Q: How can a nanobody hold a site where acidic side chains lie among exposed hydrophobic groups and cysteine-bearing loops? The target is a bacterial YgiT-type zinc finger domain-containing protein.

Its sequence is: MDRLQEEEKDMKCVICHGDEIKITDVKEEFTIGNDIIYVPIKVPVCKTCGERYYDRRTVQLLEEVEEKLIKTKSELKEVGKVLMYEVSHSL

The starting nanobody, numbered sequentially rather than by an antibody scheme, is: QVQLQESGGGLVQAGGSLRLSCTTSGFTSRIRAVSWFRQAPGEEREFVGRIRASDGEARYADSVKGRFTISRDNAKNTFYLQMNSLKTEDTAVYYCAATMKWRNDLYWGQGTQVTVSS

The predicted pose of the binder on its target:
């Protein structure tokens, strides 16, 4: 168990001093060009203010993912589309 | 290192409104969240509210819910604290602070004085 998870059990939130910090599934958002890319992770989250806590292992994973995404987008699963209605043809 | 500067403080009558600004510079694309705090003389620093940079979700301390609103303007690298229905107990030095992506350390502004007169 890393230090952040151990501290979660015994500590208050460093932002709001709330005491309800729970390991939560979140989607870390990366924006690369016009794409929004989500990376699912499990991290402690303060339920009062929403602050997320990152241990060294999670930071390393996110930094490695960020570097890959800057170089290439080749390990992505498309989960949805954002579409724009084009109105210029109506006028 | 990210730098933050608050502005907009001053003297206002009870029941009035005031908007504080938190202008950010340096490493602004790495900001994960901005929080507002306040400290009255002789009191401990108190959490006021927090806005997440990615989606704009904001959360507030119970003492200010419904009266204060946090927002942002990405074009100006500025976060705002709109304070309405001000009370004398809102008198304090107000600080903004940033958390950076994947870190929990706070980076603080200098503070701005808000004084609410009866």
């Amino acid at each position: 168990m890393d230090r952040l998870q151990e501290e979660e059990k015994d500590m208050k939130c460093v932002i709001c001093h709330g005491d309800e910090i729970k390991i939560t599934d979140v989607k870390e958002e990366f924006t690369i060009g016009n794409d929004i890319i989500y990376v699912p992770i499990k991290v402690p989250v303060c339920k009062t203010c929403g602050e997320r806590y990152y241990d060294r292992r999670t930071v390393q994973l996110l930094e490695e993912v960020e570097e890959k995404l800057i170089k290439t987008k080749s390990e992505l699963k498309e989960v949805g589309k954002v579409l724009m209605y084009e109105v210029s043809h109506s006028l | 290192q990210v730098q933050l500067q608050e502005s907009g403080g001053g003297l206002v009558q009870a029941g009035g409104s005031l908007r504080l600004s938190c202008t950010t510079s340096g490493f602004t694309s790495r900001i994960r969240a901005v929080s507002w705090f306040r400290q009255a003389p002789g009191e401990e620093r108190e959490f006021v509210g927090r806005i997440r940079a990615s989606d704009g979700e904001a959360r507030y301390a119970d003492s200010v819910k419904g009266r204060f609103t946090i927002s942002r303007d990405n074009a100006k690298n500025t976060f705002y604290l709109q304070m309405n229905s001000l009370k004398t107990e809102d008198t304090a030095v107000y600080y903004c602070a940033a958390t950076m992506k994947w870190r929990n350390d706070l980076y603080w502004g200098q503070g701005t004085q808000v004084t609410v007169s009866s």

A: It has to satisfy both charge and shape. In the starting model, binder Arg32 and Arg50 form salt bridges with target Glu51, binder Phe37 and Phe47 rest on target Ile15, and CDR3 reaches a strand and a helix of the target. All structures and binding effects here are computed predictions, not measurements.

Q: Binder Trp102, in CDR3, hydrogen-bonds to target Glu28 and lies against Phe30, Tyr54, Leu62, Glu63 and Glu66. Does binding rise after p.Trp102Arg?

A: No, predicted binding stays about flat, and the start remains the running best. Arginine still contacts target Phe30 and Leu62, hydrogen-bonds to the Glu29 backbone and forms a salt bridge with Glu66. New polar contacts may offset the lost ring.

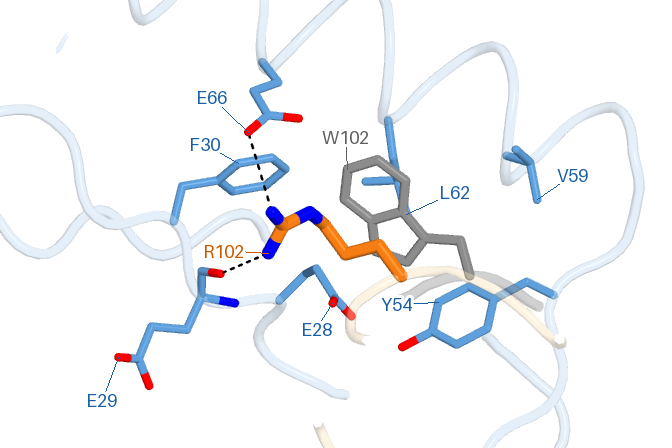
The change p.Trp102Arg, with the old side chain gray, the new one orange and target residues, including Glu28, Phe30 and Glu66, blue. Throughout, dashed lines are the polar contacts of just the one model drawn; the text goes by what most predictions agree on, which may be fewer bonds.

Q: Binder Asn104, in CDR3, hydrogen-bonds to target Glu51 and the target Arg52 backbone, and touches Tyr53. How would you characterise p.Asn104Met?

A: Neutral: modelled binding is essentially unaltered, and the change is not kept. Methionine rests against target Glu51 and Tyr53, so packing may compensate for the missing hydrogen bonds.

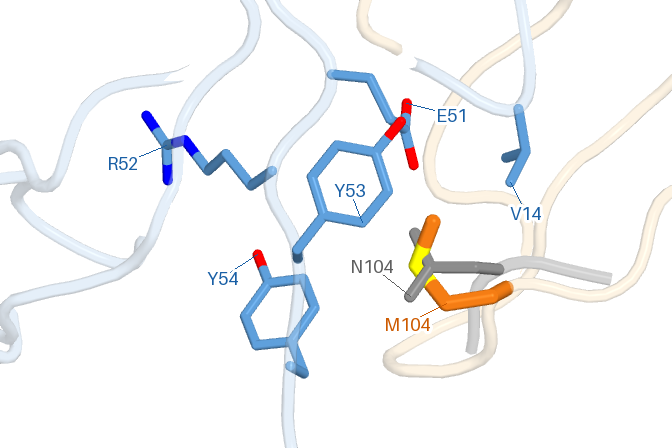
The change p.Asn104Met beside target Glu51, Arg52 and Tyr53.

Q: Binder Arg50, in CDR2, pairs with target Glu51 and hydrogen-bonds to the backbone of Cys49 and Gly50. Would p.Arg50Gly hurt the binder's grip?

A: Yes, it is expected to weaken binding. The mutant cannot be placed reliably on the target, but losing the side chain that supplies the salt bridge is a plausible cause.

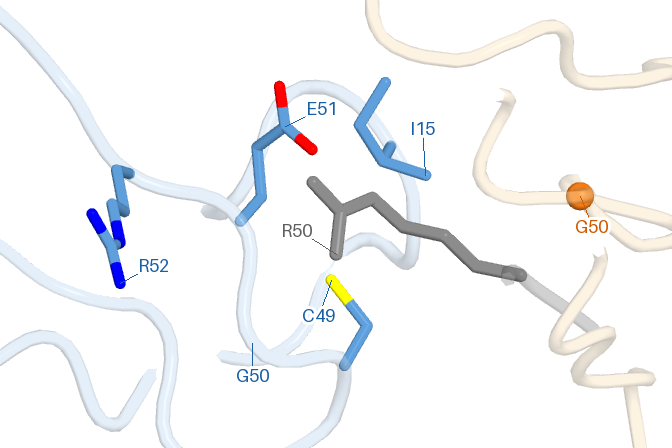
The change p.Arg50Gly with target Cys49, Gly50 and Glu51.

Q: Binder Arg52, in CDR2, sits near the like charge of the target's own Arg52. Is p.Arg52Glu enhancing, neutral or detrimental?

A: Detrimental, by prediction. Reversing the charge might seem to turn repulsion into attraction, but no dependable bound arrangement emerges, and the loss is unexplained.

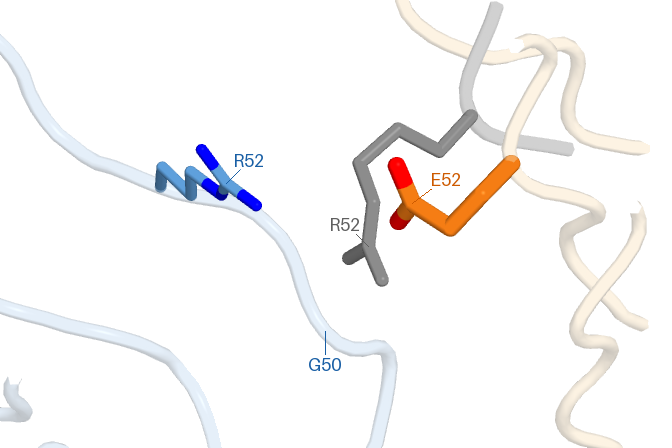
The binder change p.Arg52Glu near target Gly50 and Arg52.

Q: Binder Arg32, in CDR1, forms a salt bridge with target Glu51 and leans on Tyr54. What happens with p.Arg32Leu?

A: Predicted binding gets much weaker. The new contacts are uncertain, but leucine is shorter and cannot pair with a carboxylate, which probably matters here.

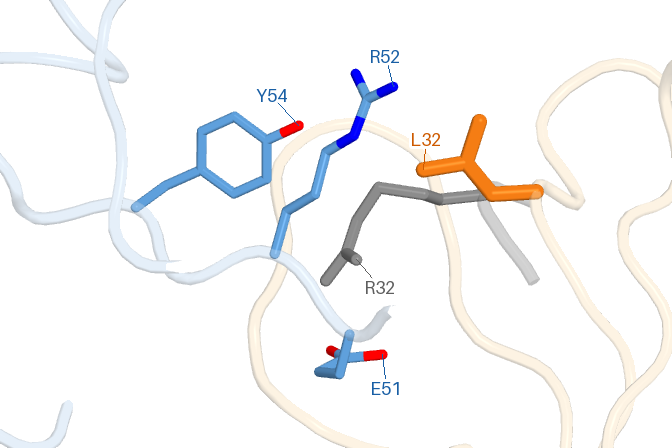
The change p.Arg32Leu with target Glu51, Arg52 and Tyr54.

Q: Binder Leu106, in CDR3, rests on target Ile15. Does binding rise after p.Leu106Asp?

A: No, computed binding falls sharply. The mutant has no well-defined placement, though a carboxylate is presumably a poor partner for isoleucine's hydrocarbon surface.

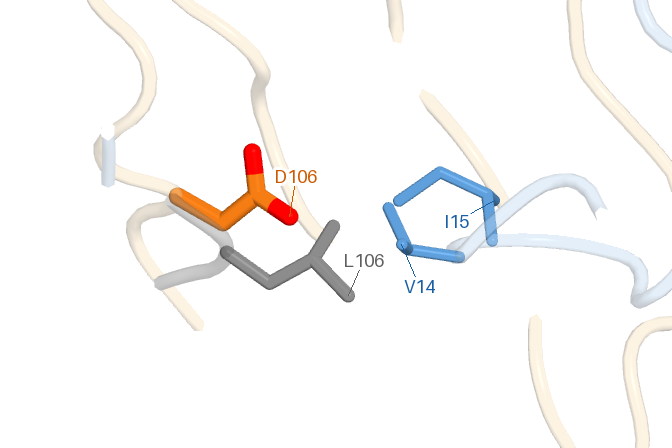
The change p.Leu106Asp beside target Val14 and Ile15.

Q: Binder Arg59, in CDR2, hydrogen-bonds to the target Lys47 backbone and lies against Cys49. How would you characterise p.Arg59Gln?

A: Unfavourable: predicted binding suffers. The bound geometry is unresolved, but glutamine may offer too little surface to cover this target loop.

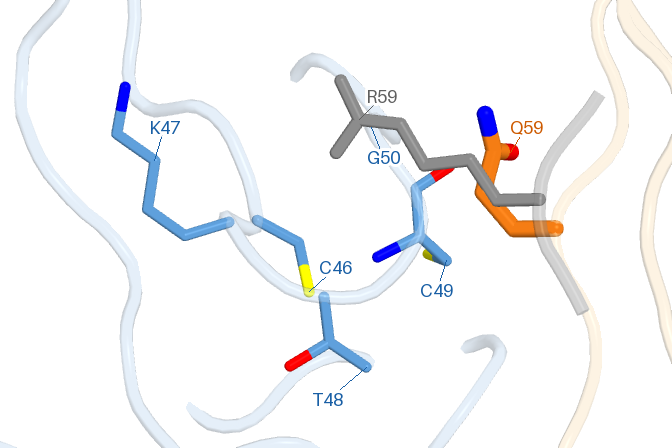
The change p.Arg59Gln with target Lys47, Thr48 and Cys49.

Q: Binder Trp102 spans the target from Glu28 and Phe30 on the strand to Leu62 on the helix. Would p.Trp102Thr hurt the grip?

A: Yes, it is predicted to weaken binding. No trustworthy complex results. Threonine is probably too short to bridge a space that both tryptophan and arginine reach across.

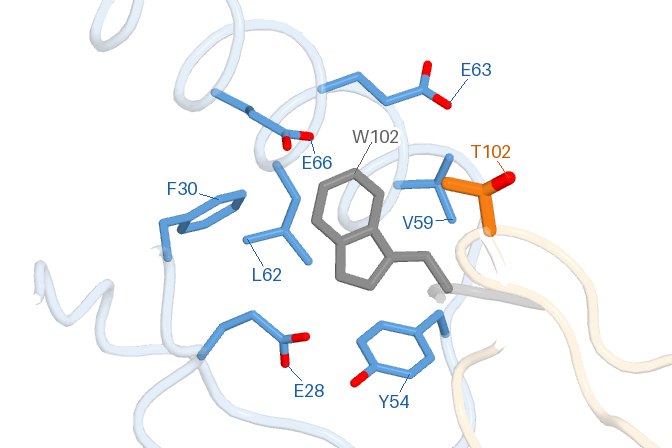
The change p.Trp102Thr among target Glu28, Phe30, Tyr54 and Leu62.

Q: Binder Arg52 still faces target Arg52. How would you classify p.Arg52Phe?

A: Enhancing: predicted affinity improves, and this mutant becomes the running best. Phenylalanine settles against target Gly50. Binder Arg50 gains contact with target Ile15, and binder Arg59 moves its hydrogen bond from the backbone of target Lys47 to that of Thr48. Replacing repulsion with nonpolar packing probably helps, since glycine leaves its backbone accessible to a flat ring.

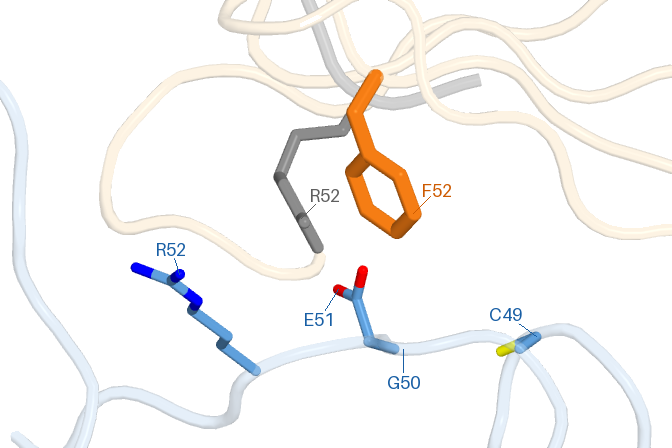
The binder change p.Arg52Phe with target Cys49, Gly50, Glu51 and Arg52.

Q: Binder Asp55, in CDR2, has no persistent contact with the target. What happens if we add p.Asp55Ser?

A: Predicted binding improves, so the running best now carries both Phe52 and Ser55. Serine makes no lasting target contact either, so direct contacts do not explain the gain.

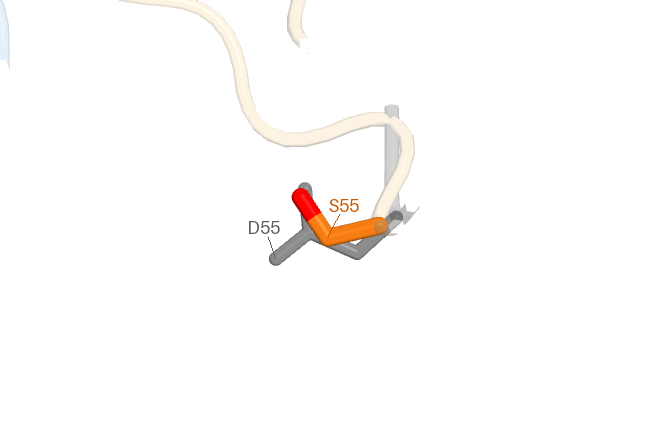
The change p.Asp55Ser, with no target residue close enough to be drawn.

Q: Binder Phe52 now lies on target Gly50. Does binding rise after p.Phe52Tyr?

A: No, modelled binding falls far below that of the running best. Tyrosine hydrogen-bonds to the target Gly50 backbone in place of the packing contact. Accommodating its hydroxyl, and stripping water from it, may cost more than the bond returns.

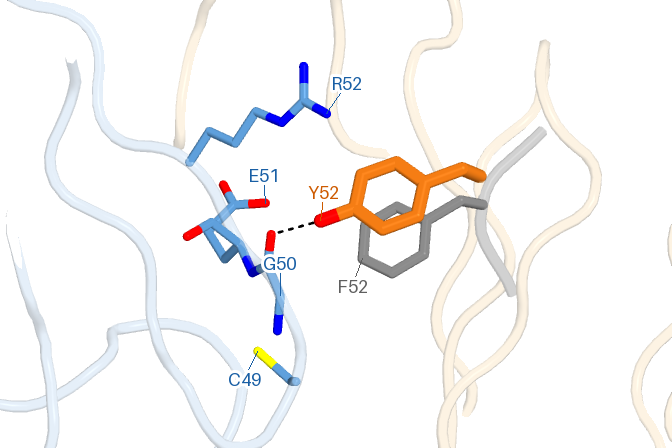
The change p.Phe52Tyr beside target Cys49, Gly50 and Glu51.

Q: Binder Leu106 still touches target Ile15. How would you characterise p.Leu106Arg?

A: Strongly unfavourable in the prediction. Arginine leaves target Ile15 for a salt bridge with Glu51. Binder Arg32 loses target Tyr54 and approaches the like charge of target Arg52, while binder Trp102 loses its hydrogen bond to target Glu28. The new ion pair apparently cannot repay the lost packing and wider disturbance.

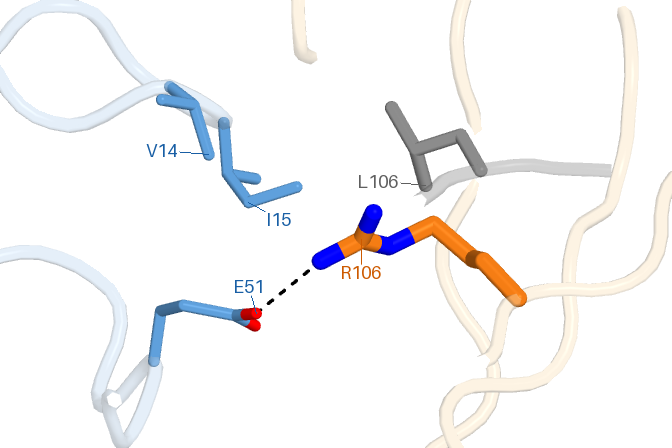
The change p.Leu106Arg with target Val14, Ile15 and Glu51.

Q: Binder Asn104 retains its hydrogen bonds to target Glu51 and the target Arg52 backbone. Would p.Asn104Lys hurt the grip?

A: Yes, binding is expected to weaken greatly. Lysine only grazes target Tyr53 and Tyr54, although binder Arg103 regains a salt bridge to target Glu63 that the starting design has. The likely problem is a charge without a partner and little packing to replace the hydrogen bonds.

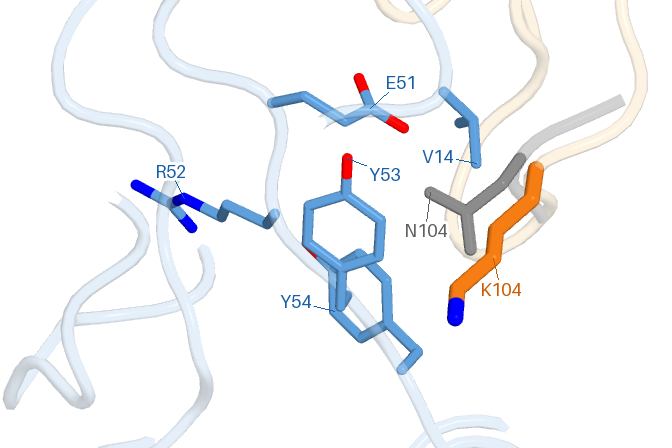
The change p.Asn104Lys near target Glu51, Tyr53 and Tyr54.

Q: Besides making those bonds, binder Asn104 lies against target Tyr53. Is p.Asn104Arg enhancing, neutral or detrimental?

A: Severely detrimental to computed affinity. Arginine keeps contact with target Tyr53 but loses the hydrogen bonds. Since uncharged methionine is tolerated in the starting design, positive charge seems a likelier cause than length alone.

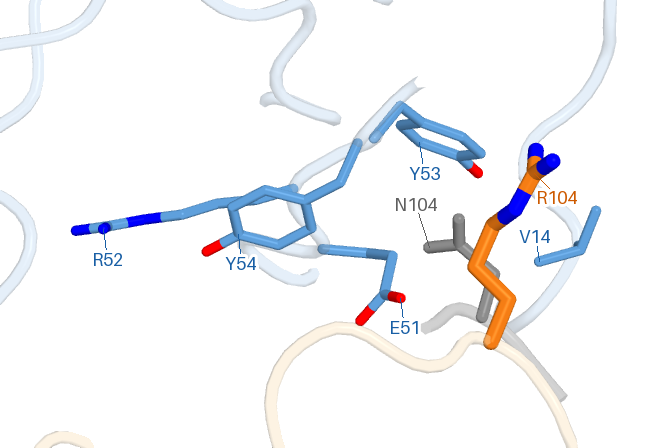
The change p.Asn104Arg with target Glu51, Arg52 and Tyr53.

Q: Binder Thr99, in CDR3, just brushes target Ile15 and Glu51. What happens with p.Thr99Phe?

A: Predicted binding gets far weaker, and the model finds no convincing way to seat the mutant. A bulky ring may crowd the neighbouring contacts, as a light touch need not mean spare room.

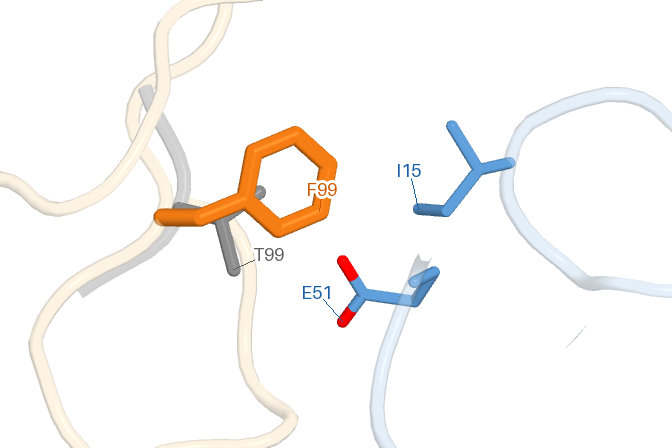
The change p.Thr99Phe near target Ile15 and Glu51.

Q: In the running best, binder Arg50 touches target Ile15 and Cys49 and pairs with Glu51. Does binding rise after p.Arg50Lys?

A: No, it is predicted to fall. Lysine preserves the salt bridge and the contact with target Cys49 but loses Ile15. This suggests that arginine's reach and broad, flat end matter along with its charge.

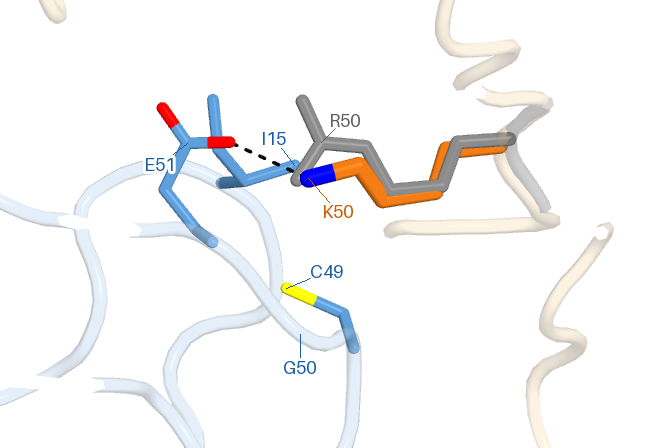
The change p.Arg50Lys among target Ile15, Cys49 and Glu51.

Q: Binder Arg59 now hydrogen-bonds to the target Thr48 backbone and touches Cys49. How would you characterise p.Arg59Tyr?

A: Neutral: computed binding is about the same, and arginine stays. Tyrosine gives up the hydrogen bond but covers target Cys49 and Gly50. Taken with the glutamine mutant, this suggests that covering the loop matters more than charge.

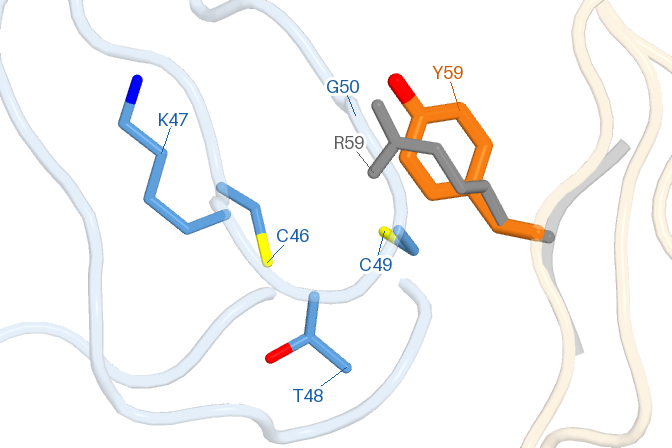
The change p.Arg59Tyr with target Thr48, Cys49 and Gly50.

Q: Binder Leu106 makes its hydrophobic contact with target Ile15. Would p.Leu106Val hurt the grip?

A: Yes, the predicted loss is large. The mutant's position on the target is uncertain, but valine, though hydrophobic, is shorter and branches nearer the backbone, so it may fail to reach target Ile15.

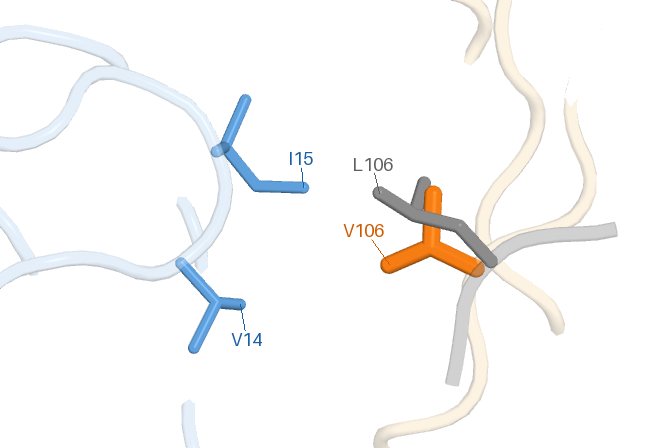
The change p.Leu106Val beside target Val14 and Ile15.

Q: Which design is best overall?

A: The one carrying p.Arg52Phe and p.Asp55Ser. It is predicted to bind far better than the start, with moderate confidence in the modelled interface.

Its sequence is: QVQLQESGGGLVQAGGSLRLSCTTSGFTSRIRAVSWFRQAPGEEREFVGRIFASSGEARYADSVKGRFTISRDNAKNTFYLQMNSLKTEDTAVYYCAATMKWRNDLYWGQGTQVTVSS

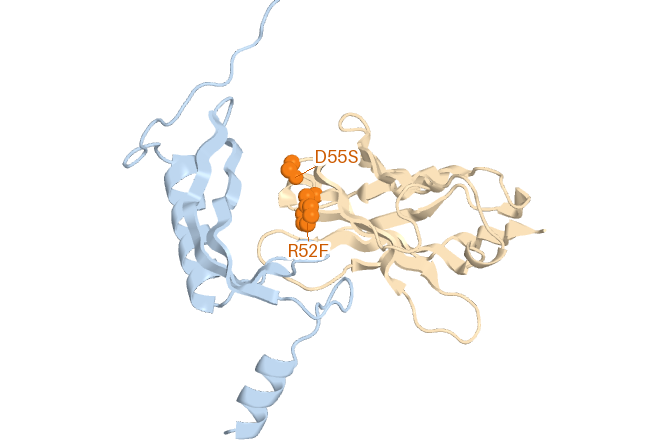
The whole final complex, with the target pale blue, the binder pale orange and the changed side chains, Phe52 and Ser55, as orange spheres.

Q: What does this target want from a binder?

A: The predictions favor arginines at binder positions 32 and 50 to engage target Glu51, and leucine at 106 to cover target Ile15 alongside framework Phe37 and Phe47. Binder position 102 appears to need a long side chain, tryptophan or arginine, that spans the target's strand and helix. The final model also links binder Arg30 to target Glu66 and binder Ser54 to target Glu29, though no mutant tests these or the framework contacts.

Elsewhere on the binder, the predictions favor phenylalanine at 52, against target Gly50, and serine over aspartate at 55, for reasons that remain unclear. Position 59 accepts arginine or tyrosine against target Cys49. Position 104 suits hydrogen-bonding asparagine, with methionine tolerated in the starting design.

They argue against shortening binder residues 32, 50, 102 or 106, and against glutamine at 59, a bulky ring at 99, and glutamate or tyrosine at 52. They also disfavor positive charge at 104 and either charge at 106. Despite the site's acidic residues, a positive side chain seems to help only where it also fits the surrounding packing.